# Designing a minibinder for PanM from Neiella

How can a small protein grip a surface that is both oily and positively charged? On PanM, the aspartate 1-decarboxylase autocleavage activator from Neiella, the chosen site placed hydrophobic side chains beside lysines and an arginine-rich loop. A binder had to cover the nonpolar patches while accommodating the charges around them.

Target sequence: MRLSVQPLQQITPALCQDLAKLPLPEGVDDIESWLQEQQSDVWLATFNAKYIGLLLLSSRQQQLHIDWLVVREATRRRGVGRYLLEQAIAAYPDKETVVAGKDGAIPQLQQYGFLTALGFSDQGHGRWLKAW

Starting binder: HKLTDDELFDLIVRLARDKVAVEEGYPGAAHMPEPGQGLAEFAAVWERVNRHYLDLAPEVEAANEAAQ

Predicted structure:
């Protein structure tokens, strides 16, 4: 299988070029600088040598928090986002849940079906929760 | 007109997904249900997408070069 998930190891021009094709948080101008200064753990999905998915996770006590999760449009709705998240959270055996906050962590074009497809439950007040 | 590398990647992915959907009896990828919850089913679908991607890429790239 050519689809793989790995943490960020090296910032390269190819990575920055591919990430520029994804919806990124507002205010990101220089992707290399943004990645260098990132406080969240950075997780990447790749398919046939192209970076097609980006996940930012931060740890808060016994909980992971999704700071950003996006998938390249051509590869959407086929479980890439779920696979990216599931592979990443396996690296945190001391965590039991992951939460997603307000719309800023998920692109608005995917918002209605995206979190539900990933197995999140709406907790109200802009919070979504997934337990495993 | 000639497609960029990103446009070629996306096109080949879409074509590969359409082939998998047709093999499963759907008109195309837009009509295919999302993969089930099991990891094995997910991996099998993406292995088939990858195989079709590799088969299609030389043909689509050659056609793109000829479109100049």
């Amino acid at each position: 299988m050519r689809l793989s998930v790995q943490p960020l190891q090296q910032i390269t021009p190819a990575l920055c070029q591919d990430l520029a094709k994804l919806p990124l948080p507002e205010g990101v101008d220089d992707i290399e600088s943004w990645l260098q200064e990132q406080q969240s753990d950075v997780w990447l999905a790749t398919f046939n040598a192209k970076y097609i998915g980006l996940l930012l996770l931060s740890s808060r006590q016994q909980q992971l928090h999704i700071d950003w999760l996006v998938v390249r449009e051509a590869t959407r709705r086929r479980g890439v986002g779920r696979y990216l998240l599931e592979q990443a959270i396996a690296a945190y055996p001391d965590k039991e849940t992951v939460v997603a906050g307000k719309d800023g962590a998920i692109p608005q074009l995917q918002q209605y079906g995206f979190l539900t497809a990933l197995g999140f439950s709406d907790q109200g007040h802009g919070r979504w929760l997934k337990a495993w | 007109h000639k497609l960029t590398d990103d446009e070629l990647f996306d096109l080949i992915v879409r074509l590969a997904r359409d082939k998998v959907a047709v093999e499963e009896g759907y008109p195309g990828a837009a009509h295919m249900p999302e993969p089930g919850q099991g990891l094995a089913e997910f991996a099998a679908v993406w292995e088939r997408v990858n195989r079709h991607y590799l088969d299609l890429a030389p043909e689509v790239e050659a056609a793109n070069e000829a479109a100049q």

The 68-residue binder met this site with two helices and the loop between them. All structures and binding outcomes here were computed, and none was measured in an assay. Each variant was compared with the baseline, the best design up to that point.

## 1. A29K

Ala29, in the binder's loop, made a backbone hydrogen bond to the target's Arg78. With lysine there, the variant scored below the baseline.

Lys29 found no steady partner. Although the binder's Met32 now leaned on Arg78, its Glu34 lost a salt bridge to the target's Arg77, and its Arg17 lost a hydrogen bond to the target's Arg76 backbone. Positive charge so near these arginines may have unsettled the loop.

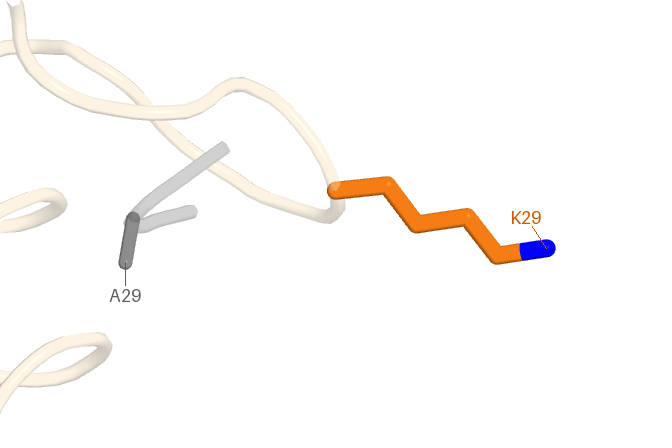
A29K, with the old binder laid onto the new pose and no target residue near enough to draw; in close-ups, old side chains are gray, new ones orange and target residues blue. Each close-up shows one of several predicted models, with close polar atoms joined by dashes; only those that persist from model to model count as bonds in the text.

## 2. F9L and P35N

Phe9, on the binder's first helix, nestled among the target's Phe47, Lys50, Ile52 and Arg72, while Pro35 in the binder's loop rested on the target's Arg78. Together, these substitutions were predicted to destabilize the complex greatly.

No reliable pose emerged. Leucine offers less surface than phenylalanine, and asparagine lacks proline's rigidity, so either could have been responsible.

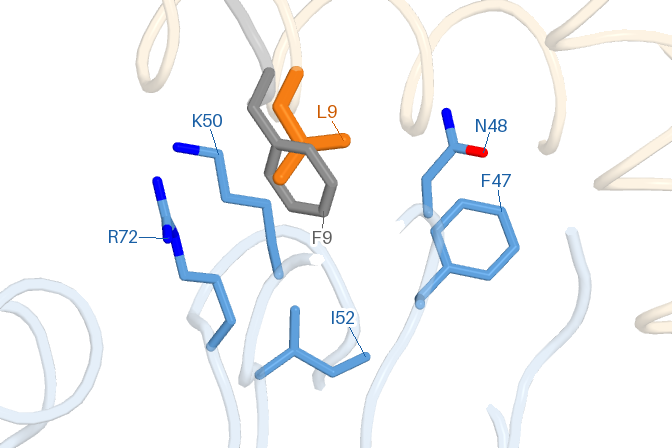
F9L beside the target's Phe47, Asn48, Lys50, Ile52 and Arg72.

## 3. W46Y

On the binder's second helix, Trp46 touched the target's Leu3, Phe47, Thr75, Arg78 and Val80 and hydrogen-bonded to the Arg78 backbone. The predicted effect of tyrosine was strongly negative.

Tyr46 reached only Phe47 and Val80, and the hydrogen bond disappeared. The pocket seemed to need both the breadth of the indole ring and its well-placed NH.

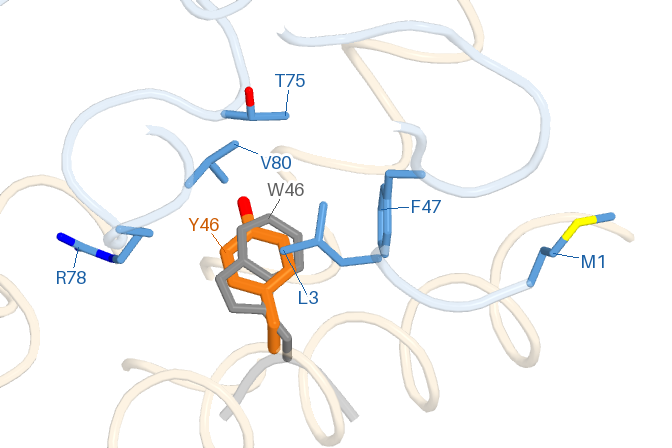
W46Y among the target's Met1, Leu3, Phe47, Thr75, Arg78 and Val80.

## 4. N50Q

One turn along, the binder's Asn50 lay against the target's Arg2 and Phe47 and hydrogen-bonded to its Asn48. Lengthening it to glutamine was expected to reduce affinity.

Gln50 kept Phe47 and Asn48, but traded Arg2 for a hydrogen bond to the target's Met1 backbone. The contacts did not clearly explain the loss, though a longer side chain can cost more to hold still.

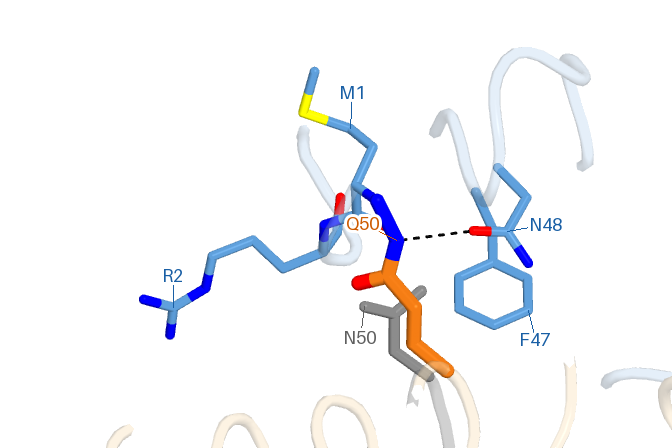
N50Q near the target's Met1, Arg2, Phe47 and Asn48.

## 5. D6Y and N50Y

Asp6, on the binder's first helix, formed salt bridges with the target's Lys21, Lys50 and Arg72 and a backbone hydrogen bond with Arg72, despite the like charge of the target's Asp18 nearby. The binder's Asn50 bonded to the target's Asn48. With tyrosine at both positions, the variant scored far below the baseline.

It could not be placed with confidence. Lost charge and added bulk were both plausible causes.

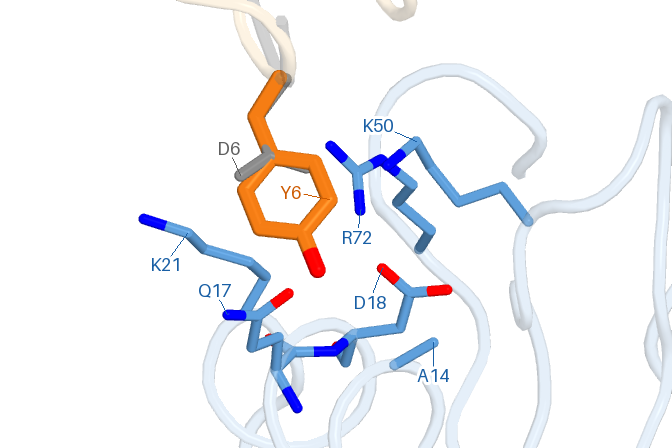
D6Y, laid onto the earlier design's pose, near the target's Gln17, Asp18, Lys21, Lys50 and Arg72.

## 6. D10I

Asp10, also on the binder's first helix, paired with the target's Arg72 and touched its Ala74. Isoleucine was expected to reduce affinity sharply.

Ile10 still touched both residues but could form no salt bridge. The binder's Asp6 also lost its bridge to the target's Lys50 and its backbone bond to Arg72, suggesting that Asp10 helped organize a wider charged network.

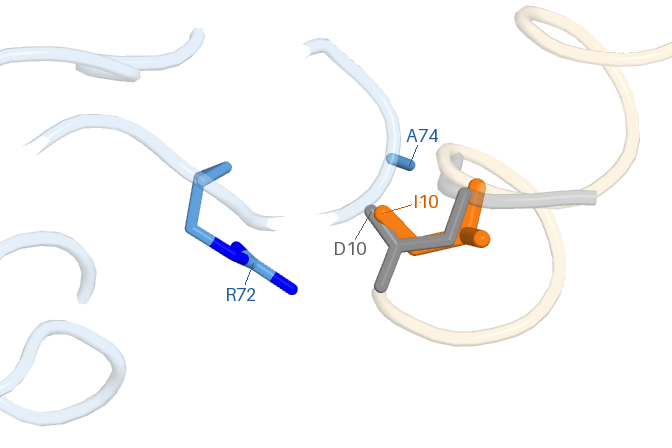
D10I beside the target's Arg72 and Ala74.

## 7. D10S

Next, serine replaced the same aspartate, again opposite the target's Arg72 and Ala74. The predicted effect was strongly negative.

The binding pose was uncertain. Since a small polar residue and a branched hydrophobic one had both scored poorly, the missing negative charge was the simplest shared explanation.

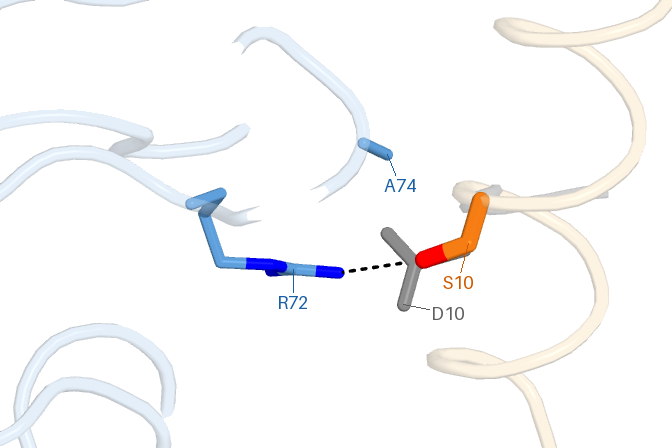
D10S beside the target's Arg72 and Ala74.

## 8. D6F

Here phenylalanine alone replaced the binder's Asp6, the partner of the target's Lys21, Lys50 and Arg72. This was predicted to destabilize the complex severely.

The ring lay against those residues and the target's Asp18, but the salt bridges were gone, and the binder's Phe9 lost touch with Arg72. Surface contact apparently could not replace charge pairing.

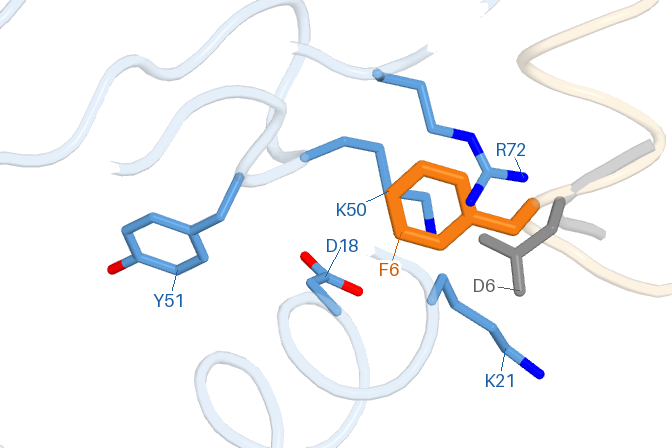
D6F among the target's Asp18, Lys21, Lys50, Tyr51 and Arg72.

## 9. F9Y and E34K

The binder's Phe9 sat against the target's Phe47, Lys50, Ile52 and Arg72, and its loop residue Glu34 formed a salt bridge with the target's Arg77. The double variant scored far below the baseline.

Its position on the target remained unresolved. A hydroxyl might have crowded the Phe9 pocket, or lysine might have repelled Arg77; the effects could not be separated.

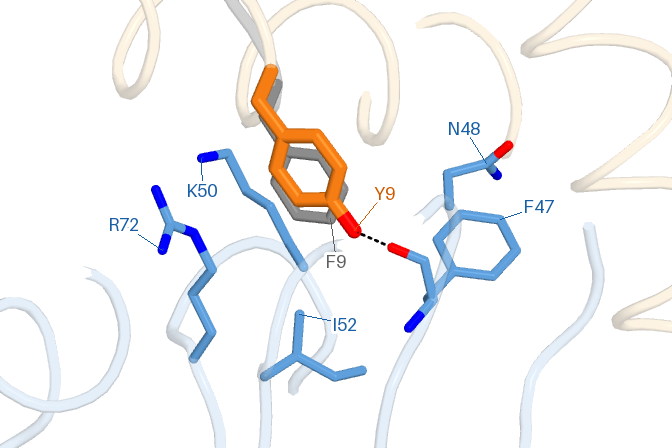
F9Y beside the target's Phe47, Asn48, Lys50, Ile52 and Arg72.

## 10. D6N and Y53E

These substitutions changed the binder's Asp6, facing the target's Lys21, Lys50 and Arg72, and its Tyr53, which lay on the second helix against the target's Phe47 and Asn48. A large reduction in affinity was expected.

The model gave no dependable arrangement. Asparagine kept aspartate's shape without its charge, while glutamate put a charge where a ring had covered Phe47. Either could have been costly.

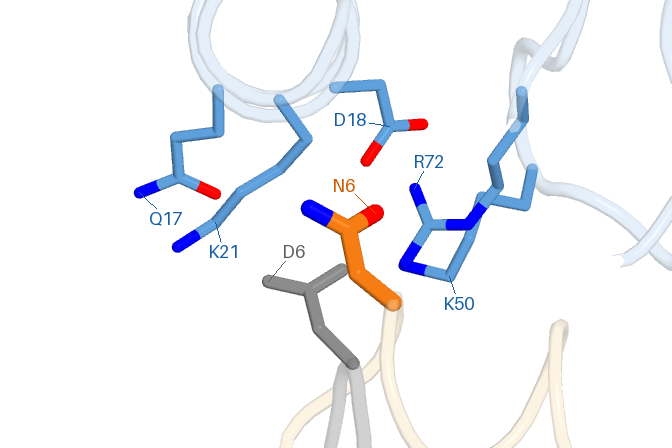
D6N, laid onto the earlier design's pose, near the target's Gln17, Asp18, Lys21, Lys50 and Arg72.

## 11. V49I

Val49, on the binder's second helix, only grazed the target's Phe47. Isoleucine was predicted to stabilize the complex, and this variant became the baseline.

Ile49 also made only glancing contact. In the binder's loop, Met32 settled against the target's Arg78, and Pro33 gained a backbone hydrogen bond to it. Local contacts did not explain the gain, though isoleucine generally suits a helix better than valine does.

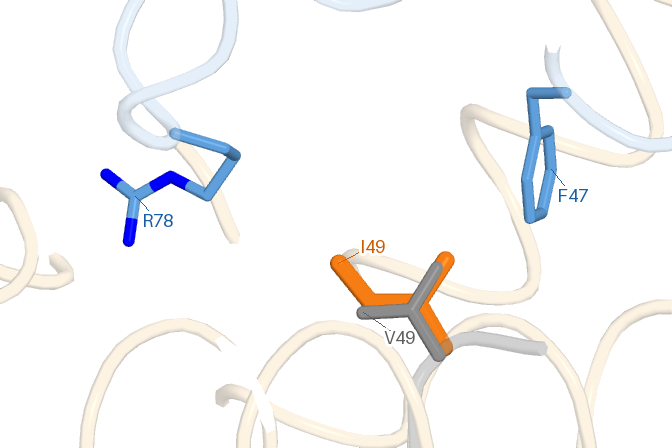
V49I near the target's Phe47 and Arg78.

## 12. F42H

Phe42, on the binder's second helix, covered the target's Leu3, Gly79 and Tyr83. Histidine scored below the new baseline.

His42 kept Gly79 and Tyr83 but no longer reached Leu3. The binder's Leu39 gained contact with the target's Glu86, while its Pro33 lost the bond to the target's Arg78. A smaller, more polar ring probably suited this oily patch less well.

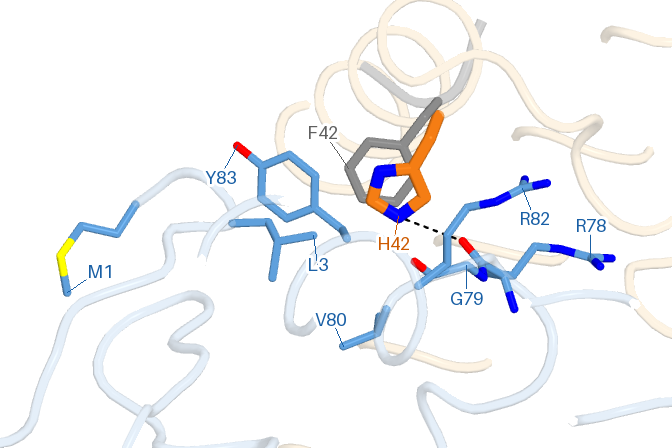
F42H near the target's Leu3, Arg78, Gly79, Val80, Arg82 and Tyr83.

## 13. F9W

Tryptophan enlarged the binder's Phe9 in its pocket among the target's Phe47, Lys50, Ile52 and Arg72. The predicted effect was negative.

Trp9 retained those contacts and added the target's Thr75, yet the binder's Val13 and Tyr53 both came away from Phe47. The larger ring seemed to gain surface at its neighbors' expense.

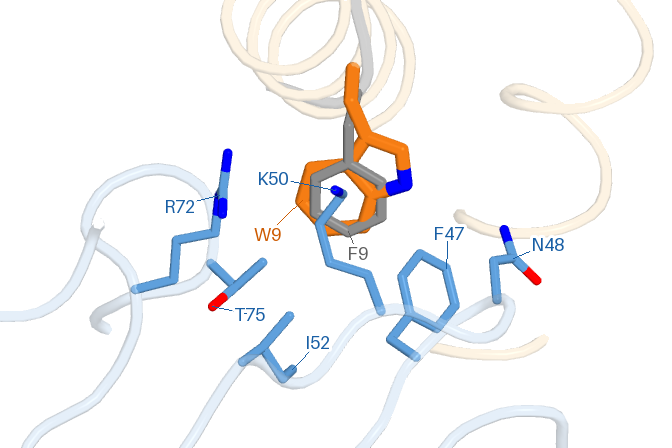
F9W among the target's Phe47, Asn48, Lys50, Ile52, Arg72 and Thr75.

## 14. A30D

Ala30, in the binder's loop, had no lasting contact with the target. With aspartate, the variant scored about level with the baseline and was not carried forward.

Asp30 found no partner either. Negative charge apparently offered little without a basic residue in reach.

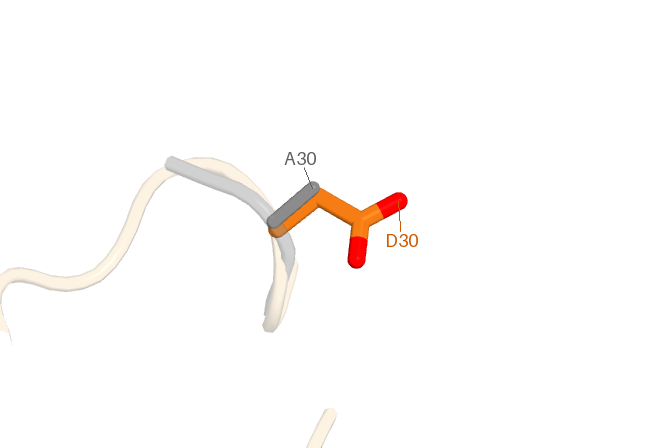
A30D, with no target residue close enough to draw.

## 15. R14E and R17F

On the binder's first helix, Arg14 touched the target's Ala74. The binder's Arg17 had, in the starting design, hydrogen-bonded to the backbone of the target's Ala74 and Arg76, while lying against the like-charged Arg78. The two substitutions were expected to enhance affinity, and both joined V49I in the baseline.

Glu14 only brushed Ala74, and Phe17 rested on the target's Thr75 and Arg78. The binder's Asn50 gained a bond to the target's Met1 backbone, although its Val13 left Ala74 and its Met32 and Pro33 gave up their recent Arg78 contacts. Reduced repulsion and new aromatic contact could both have helped, but neither substitution was tested alone.

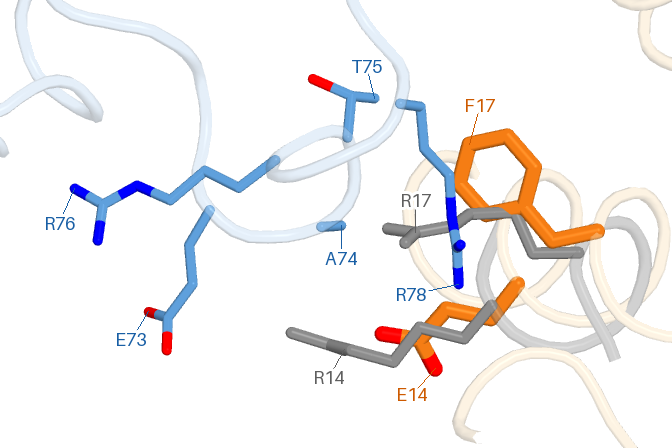
R17F and R14E near the target's Glu73, Ala74, Thr75, Arg76 and Arg78.

## 16. F9W and F42H

Two earlier substitutions were combined on this baseline, at the binder's Phe9, beside the target's Phe47 and Ile52, and its Phe42, over the target's Leu3, Gly79 and Tyr83. The variant scored far below the baseline.

Trp9 again reached the target's Thr75, as did the binder's Trp46. His42 hydrogen-bonded to the Gly79 backbone but lost Leu3. The binder's Val13, Phe17 and Asn50 lost their links to the target's Phe47, Thr75 and Asn48, respectively, suggesting a broadly disturbed fit.

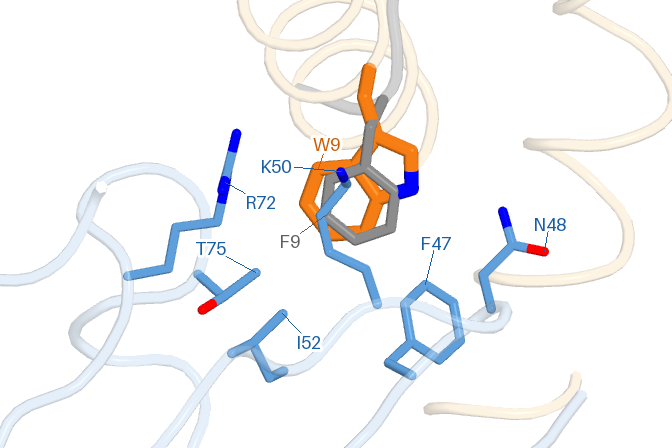
F9W in the double variant, among the target's Phe47, Asn48, Lys50, Ile52, Arg72 and Thr75.

## 17. F9W

Tryptophan then replaced the binder's Phe9 alone, still facing the target's Phe47, Lys50, Ile52 and Arg72. It was predicted to destabilize the complex greatly.

The binder's Trp9 and Trp46 both touched the target's Thr75, while its Phe17 lost that contact and its Tyr53 left the target's Phe47. Competition with Phe17 may explain why the penalty was larger on this baseline than on the earlier one.

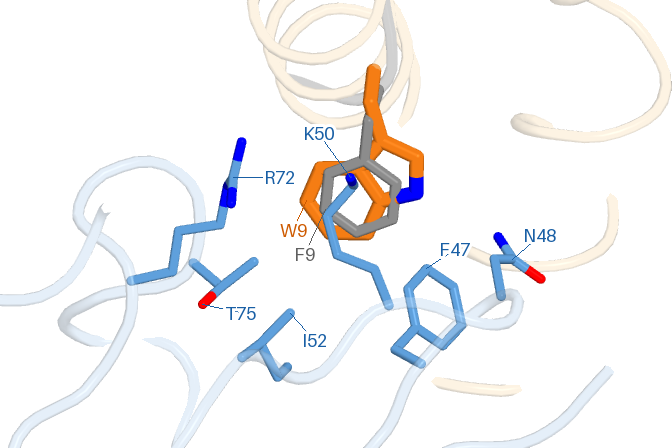
F9W alone, among the target's Phe47, Asn48, Lys50, Ile52, Arg72 and Thr75.

## What the target asked of a binder

The best design was variant 15, carrying R14E, R17F and V49I. It scored far above the starting design, and its interface was predicted with confidence.

Final binder: HKLTDDELFDLIVELAFDKVAVEEGYPGAAHMPEPGQGLAEFAAVWERINRHYLDLAPEVEAANEAAQ

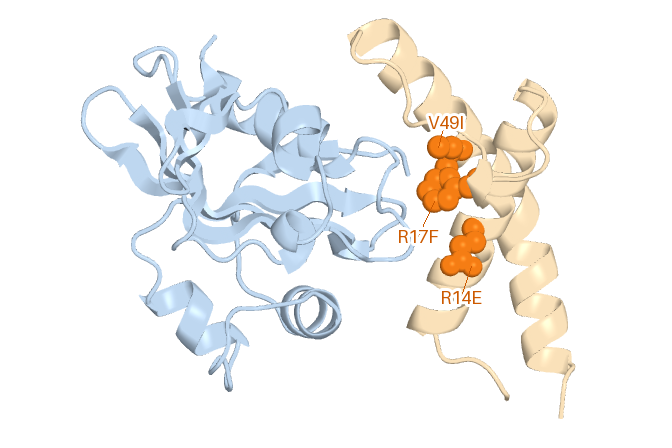
The final complex, with the target pale blue, the binder pale orange and side chains that differ from the start as orange spheres.

The predictions favored acidic residues at binder positions 6 and 10, facing the target's Lys21, Lys50 and Arg72. They also favored closely fitted aromatics on the binder: Phe9 beside the target's Phe47 and Ile52, Phe42 over its Leu3 and Tyr83, and Trp46 bonded to its Arg78 backbone. Around the target's Phe47, isoleucine was preferred to valine at binder position 49 and asparagine to glutamine at 50, with the binder's Val13 and Tyr53 completing the cover.

Near the target's arginine-rich loop, Glu14 and Phe17 were favored as a pair over the binder's original arginines. The predictions argued against adding lysine at binder position 29, neutralizing either aspartate, enlarging Phe9, or shrinking the rings at 42 and 46.